# Substitutions in a minibinder for an antibiotic biosynthesis monooxygenase

The target is an antibiotic biosynthesis monooxygenase from Rhodobacterales, possibly a single domain of it.

Target sequence: MYARITRYQIKSGHIDAAKAQAEAMKADIMALPGIKRFVNAIRDDGSGYIVTLVSSQAEAEASLPRVREIWGKMAEHLDGMPTPEGFDVVAQWENT

Starting binder sequence: SYEDMTHEELYWEVMKLAQKIIKESKENGEDPEGMEKFQRYAAENYESLSKEKLIKMIKFLRS

Modelled complex:
């Protein structure tokens, strides 16, 4: 299990538009190779993190051109373009 | 270093990197819509984009 984690900042006044555009891209995001989980967490100031869990590092790296395309569509809503960082997942726990 | 580049130099680096990605996508039969929107955004906002934001754009394109 591999994690791609991206810190972002949304422009002032753009939070609702950015949420709507991200929702419209859900099918494209969830079709990415090896994707297992997508968590998008945001504060009221538009700062946030995306944590994406992927089956393997190879699949996560192979997805980067598509991930770049997705972020490119968001450029008008972003206060600076973000760069994703990769991590090995050492623990993943879930209550059901 | 990117900090030593002028605003104009940074802008043309963004345009060059974006165009390379767009060309590669088209050669591979892929739709470069996201990169085309990104490149258009950078061109339309040339005067308002700070050097810091242009550097972030370069890092994004190279990620």
């Amino acid at each position: 299990m591999y994690a791609r984690i991206t810190r972002y900042q949304i422009k002032s006044g753009h939070i609702d538009a950015a949420k709507a555009q991200a929702e419209a891209m859900k099918a494209d995001i969830m079709a990415l190779p090896g994707i297992k989980r997508f968590v998008n967490a945001i504060r009221d100031d538009g700062s946030g993190y995306i944590v994406t869990l992927v089956s393997s590092q190879a699949e996560a790296e192979a997805s980067l051109p598509r991930v770049r395309e997705i972020w490119g569509k968001m450029a008008e809503h972003l206060d600076g373009m973000p760069t994703p960082e990769g991590f090995d997942v050492v623990a993943q726990w879930e209550n059901t | 270093s990117y900090e030593d580049m002028t605003h104009e130099e940074l802008y043309w680096e963004v345009m060059k990197l974006a165009q390379k990605i767009i060309k590669e996508s088209k050669e591979n039969g892929e739709d470069p819509e996201g990169m085309e929107k990104f490149q258009r955004y950078a061109a339309e906002n040339y005067e308002s984009l700070s050097k810091e934001k242009l550097i972030k754009m370069i890092k994004f394109l190279r990620s």

All structures and effects on binding described here are computed, not measured.

1. What does P32D/K53S do to the starting design, the first parent? The binder's loop residue Pro32 grazes target Glu69, and Lys53, in helix 3, forms a salt bridge with target Asp79. Result: a large predicted loss, with no reliable placement of the binder. Serine cannot supply the bridging charge, and aspartate may repel Glu69, so either substitution could be responsible.

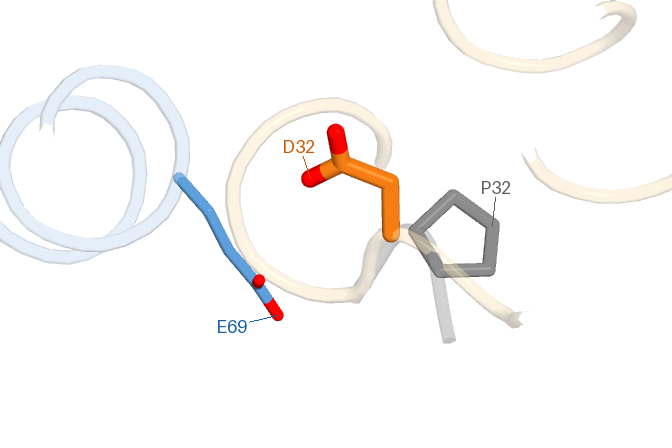
P32D beside target Glu69, with the old side chain gray, the new one orange and the target blue. Only one of the repeated predictions is pictured each time, with dashes for its possible hydrogen bonds; the discussion ignores those that don't recur across predictions.

2. How does I21E/K53R fare? Ile21, in the binder's helix 1, rests against target Arg68, while Lys53 pairs with target Asp79. Result: the design ranks worse. Neither new residue keeps a stable contact, and binder Met35 stops packing against target Glu69. The new charges look complementary to Arg68 and Asp79, but charge alone apparently cannot ensure a fit.

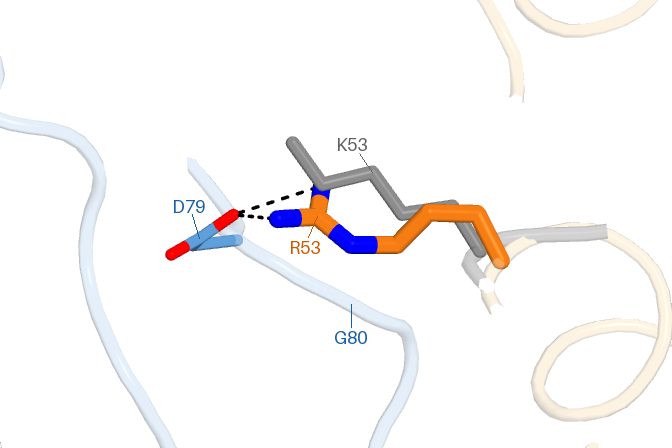
K53R with target Asp79 and Gly80.

3. What follows from K56Q? Lys56, in the binder's helix 3, only brushes target Gly80 and Met81. Result: the modelled interface improves, and this design becomes the parent. Gln56 makes the same faint contacts, but binder Lys53 now lies against target Asp79 and Gly80 as well as forming its salt bridge. Removing a positive charge one helical turn away may let Lys53 settle more closely.

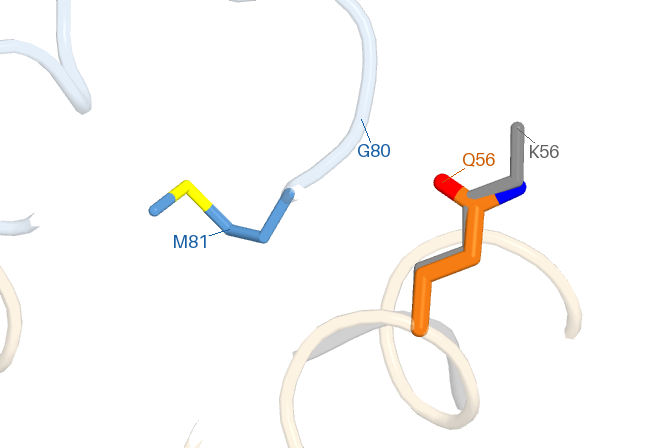
K56Q with target Gly80 and Met81.

4. How does the new parent respond to P32K/K53Y? Binder Pro32 skims target Glu69, and Lys53 lies along target Asp79 and Gly80, ion-paired with the aspartate. Result: it ranks far worse. Lys32 still only skims Glu69. Tyr53 keeps the packing and hydrogen-bonds to the target backbone at Leu78 and Gly80, but cannot form the salt bridge. Target Lys73 also trades its salt bridge with binder Glu33 for one with Asp31, which comes near the like-charged Glu69. The lost charge at 53 and the altered loop contacts are both plausible causes.

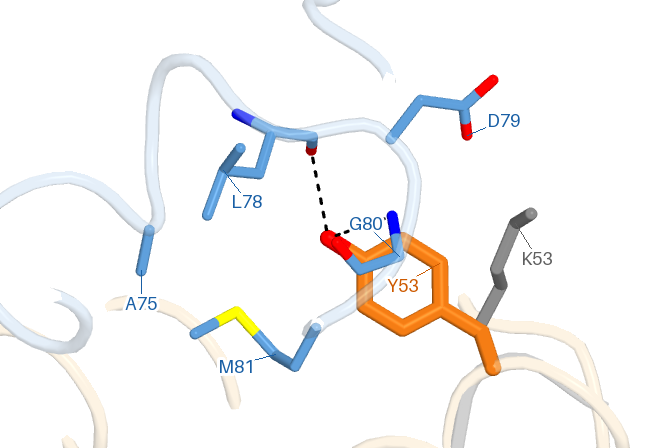
K53Y with target Leu78, Asp79 and Gly80.

5. What does P32A do by itself? The binder's proline stiffens its loop and has only slight contact with target Glu69. Result: the ranking is about the same, and the parent stays. Ala32 touches just as lightly. Binder Asp31 pairs with target Lys73 but approaches the negative Glu69, to which the backbone of binder Glu33 now hydrogen-bonds. These shifts may cancel, and the proline ring appears dispensable.

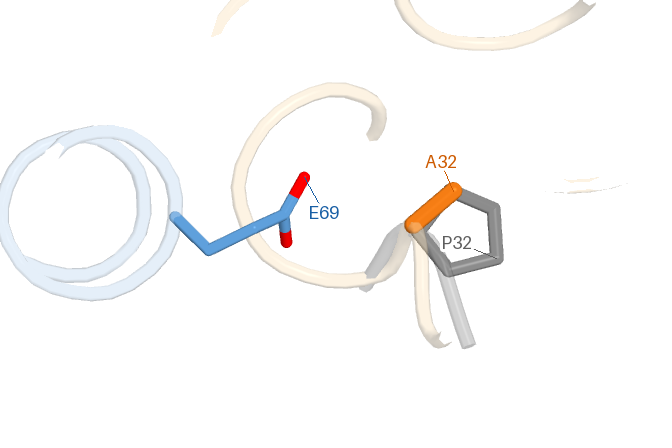
P32A with target Glu69.

6. What is the effect of P32L/G34D? Binder Pro32 sits at the edge of target Glu69, and Gly34, in helix 2, hydrogen-bonds to that glutamate through its backbone. Result: no clear predicted change, so the parent is kept. The binder takes a different pose, in which neither new residue holds a contact. Aspartate may be unwelcome beside Glu69, and the tie does not show that the original pose accepts it.

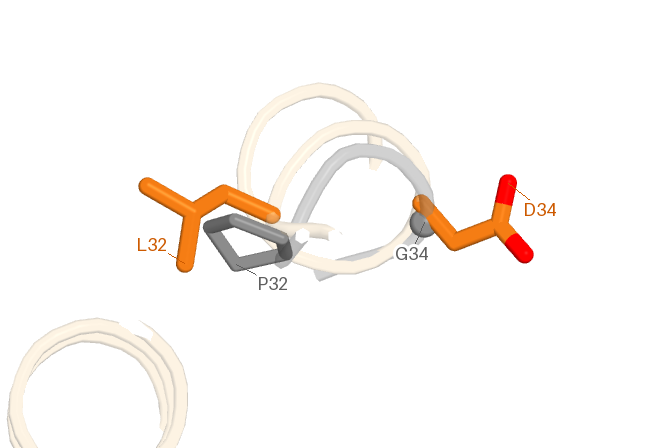
P32L/G34D, with the old binder laid onto the new pose and no target residue near enough to draw.

7. Does L61M matter? Leu61, late in the binder's helix 3, is in marginal contact with target Arg68. Result: the design ranks level with the parent, which remains in place. The binder docks differently, and the flexible Met61 finds no lasting partner on the target. So faint an original contact does not explain the move.

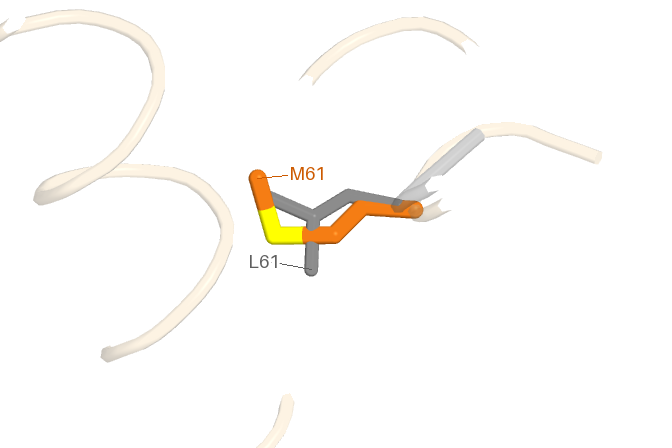
L61M, with the old binder laid onto the new pose and no target residue within drawing range.

8. What about L61V? A shorter, branched side chain replaces the binder leucine that brushes target Arg68. Result: again there is no appreciable predicted gain or loss, and the substitution is set aside. The pose changes here too, leaving Val61 without a persistent contact. Leucine may help define the docking arrangement, although the ranking does not depend on it.

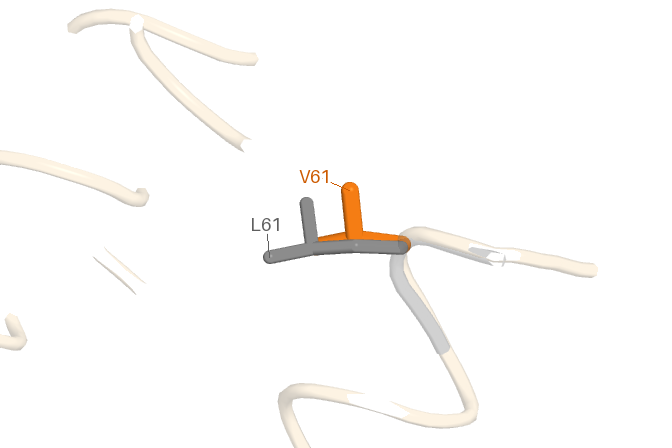
L61V, with the old binder laid onto the new pose and no target residue close enough to show.

9. What comes of K37M/Y46R? Both positions are in the binder's helix 2, where Lys37 leans on target Lys73 and Tyr46 has no regular target contact. Result: the pair is predicted to boost binding, and both substitutions pass into the new parent. Met37 still leans on Lys73, and Arg46 makes no stable contact. Methionine plausibly preserves the packing while removing repulsion between lysines, but an indirect contribution from Arg46 cannot be excluded.

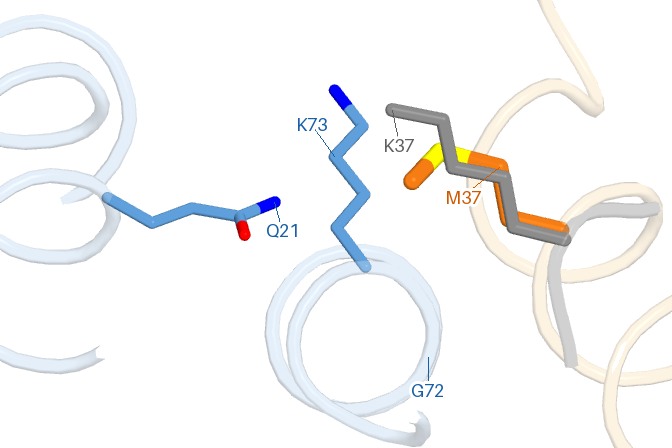
K37M with target Gln21, Gly72 and Lys73.

10. How does P32E/M35A compare with this parent? Binder Pro32 grazes target Glu69. Met35, in helix 2, lies across target Arg68 and Glu69 and makes a backbone hydrogen bond to the latter. Result: the modelled interface deteriorates sharply, and no dependable pose emerges. Alanine is probably too short to replace methionine's packing, while Glu32 may add repulsion with Glu69.

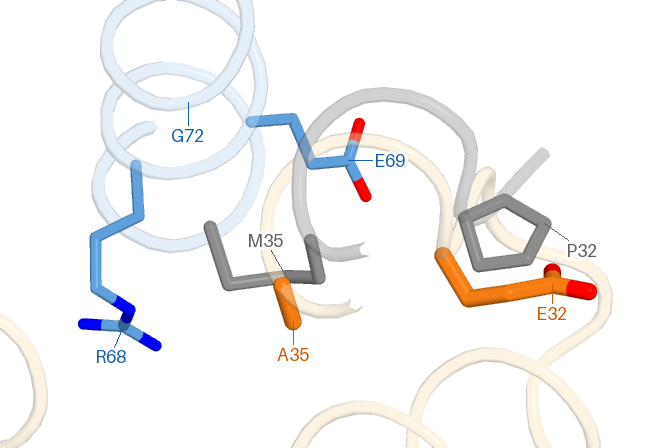
P32E/M35A with target Arg68, Glu69 and Gly72.

11. What happens with P32N/Q56M? Both binder residues touch the target lightly, Pro32 at Glu69 and Gln56 at Gly80 and Met81. Result: the pair is expected to hurt greatly, and the binder's position becomes uncertain. The old contacts are too slight to explain this, and the effect cannot be assigned to either substitution.

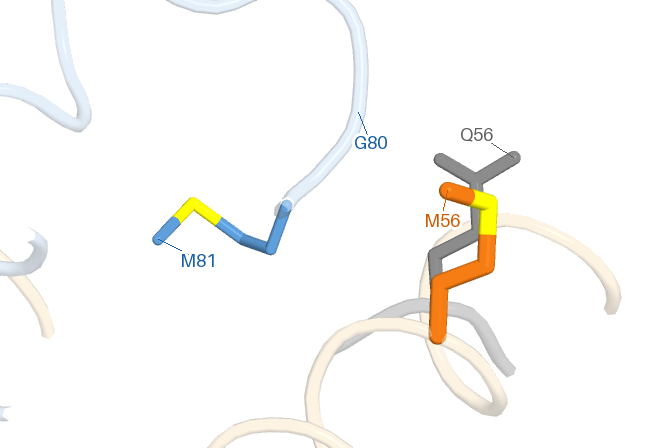
Q56M with target Gly80 and Met81.

12. How does the binder's helix 2 take M35E/M37Q? Met35 covers target Arg68 and Glu69, and Met37 sits against target Lys73. Result: the design ranks much worse and has no trustworthy pose. Both substitutions make a nonpolar side chain polar, which may weaken packing against the hydrocarbon stems of these target residues. Glu35 could also repel Glu69.

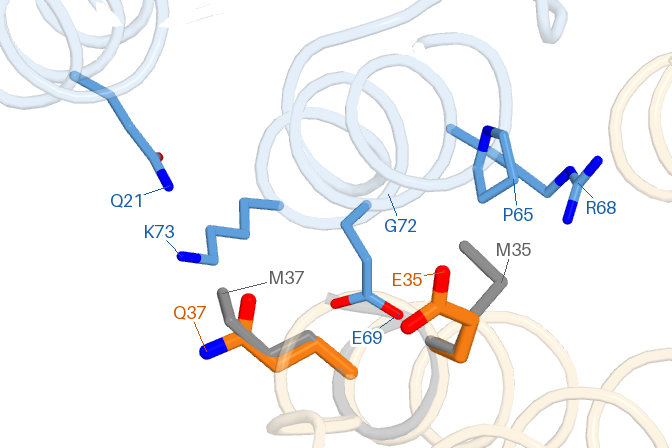
M35E/M37Q laid onto the earlier design's pose, with target Arg68, Glu69 and Lys73.

13. What does M35R/L61R bring? Binder Met35 contacts target Arg68 and Glu69, while Leu61 only just reaches Arg68. Result: the pair is predicted to diminish binding severely, with no credible docking arrangement. Both arginines could repel Arg68. Short, acidic and basic replacements for Met35 have now all accompanied large losses, suggesting a need for nonpolar bulk, though each came with another substitution.

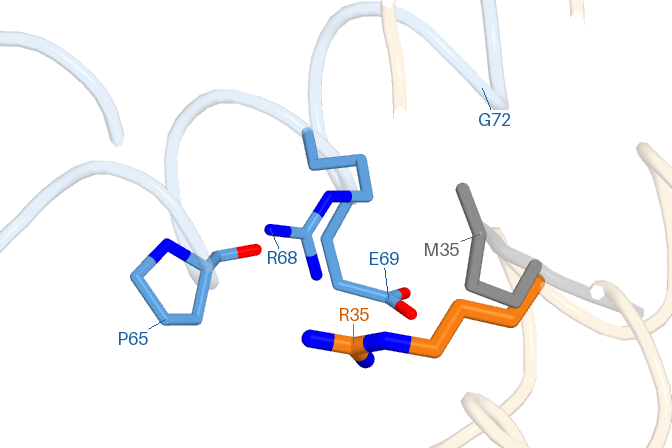
M35R laid onto the earlier design's pose, with target Pro65, Arg68, Glu69 and Gly72.

14. What difference does S63T make? Ser63, the binder's last residue, hydrogen-bonds through its backbone to target Arg68. Result: the ranking is essentially unchanged, and the parent stands. Thr63 gives up that bond and nestles against target Leu64 and Pro84. Its extra methyl group may provide enough packing to compensate.

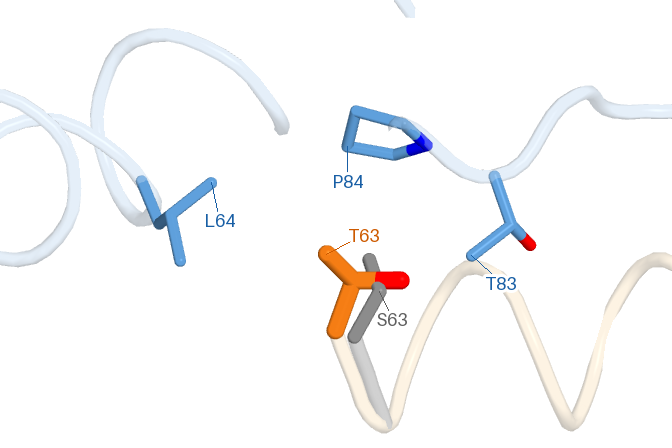
S63T with target Leu64, Thr83 and Pro84.

15. Where does P32D/F60L lead? Binder Pro32 skims target Glu69, and Phe60, in helix 3, fits against target Arg68, Trp71 and Met81. Result: a steep predicted loss, with the binder no longer placed reliably. Leucine may be unable to fill the space of the aromatic ring. However, P32D also appears in round 1's large loss, so the aspartate could be partly or wholly responsible.

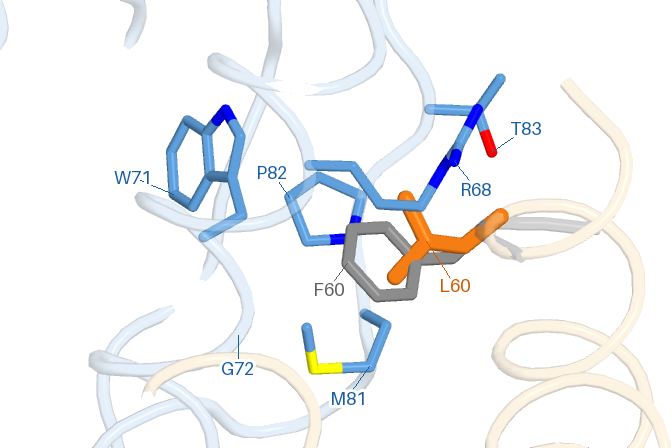
F60L laid onto the earlier design's pose, with target Arg68, Trp71 and Met81.

16. What does K53A do alone? The binder's lysine runs along target Asp79 and Gly80 and forms a salt bridge with Asp79. Result: the modelled interface deteriorates. Ala53 has no sustained contact with the target. This round isolates the value of Lys53, which probably lies in its combination of reach and positive charge.

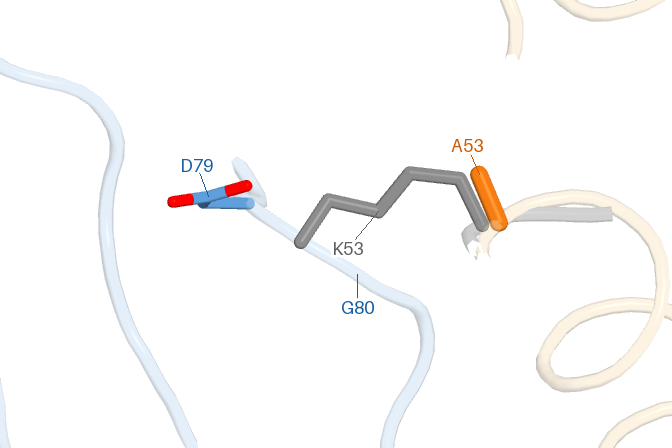
K53A with target Asp79 and Gly80.

17. What is the outcome of E33S/F38I? In the binder's helix 2, Glu33 lies against target Lys73 and forms a salt bridge with it, while Phe38 covers target Gly72 and Met81. Result: the pair is expected to hurt. Ser33 only brushes target Glu69 and Lys73, and binder Asp31 takes over the salt bridge. Ile38 retains phenylalanine's partners, but binder Ile21 loses contact with target Arg68. Either the replacement ion pair or the smaller side chain at 38 may fit less well.

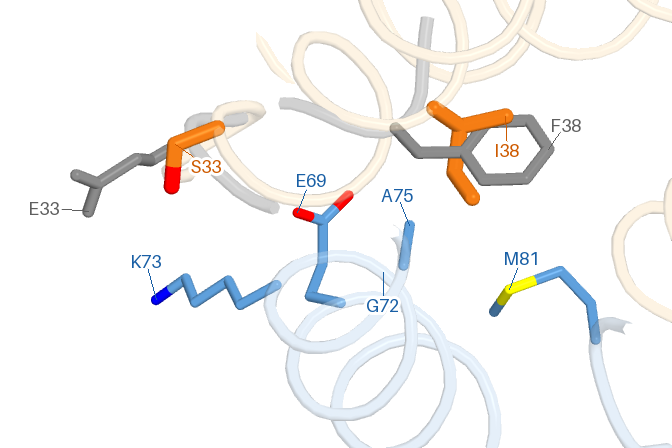
E33S/F38I with target Glu69, Gly72, Lys73 and Met81.

18. How does Y41Q perform? Tyr41, in the binder's helix 2, hydrogen-bonds to target Lys11 and rests on target Ala75 and Glu76. Result: predicted binding holds about steady, and the parent is retained. Gln41 keeps the packing without the hydrogen bond, and binder Phe38 shifts its contact from target Gly72 to Ala75. Neither the ring nor the bond to Lys11 seems essential.

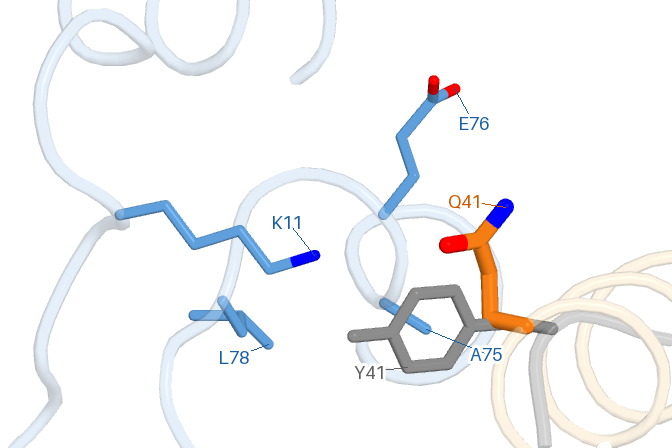
Y41Q with target Lys11, Ala75 and Glu76.

The best design is the parent from round 9, carrying K37M/Y46R/K56Q. It ranks far better than the start, and its interface is predicted with confidence.

Final binder sequence: SYEDMTHEELYWEVMKLAQKIIKESKENGEDPEGMEMFQRYAAENRESLSKEKLIQMIKFLRS

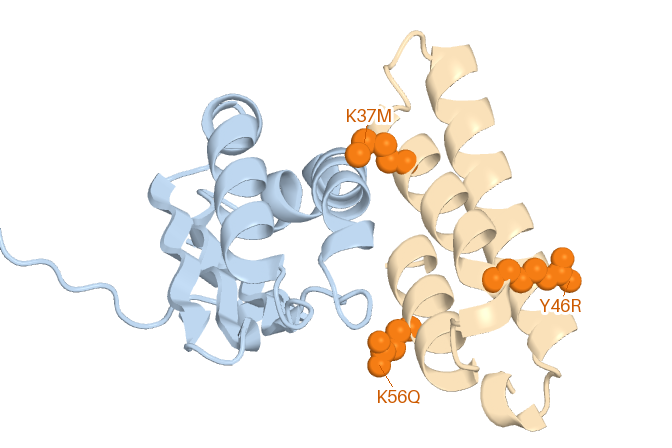
The final complex, with the target pale blue, the binder pale orange and the side chains that differ from the start as orange spheres.

The predictions favor a binder that covers the target's helical stretch from Arg68 to Glu76 and the following loop around Asp79 to Met81. Large nonpolar binder residues supply the packing: Ile21 on Arg68, Met35 on Arg68 and Glu69, Phe38 on Gly72 and Met81, and Phe60 on Arg68, Trp71 and Met81. Shrinking or charging them accompanies predicted losses, though always in paired substitutions.

The favored charges on the binder are Lys53 facing target Asp79, supported by a single substitution, and, less certainly, Glu33 facing target Lys73. Neutral Gln56 is preferred to lysine beside the Lys53 salt bridge. Met37 against target Lys73 also looks favorable, although its gain is shared with Y46R.

Binder positions 32, 41 and 63 tolerate alanine, glutamine and threonine respectively. Changes at Leu61, or at Pro32 and Gly34 together, can move the pose without improving the ranking. The predictions argue against replacing Lys53 and, more tentatively, against putting charged or polar residues at binder position 32 or placing like charges beside target Arg68, Glu69 or Lys73.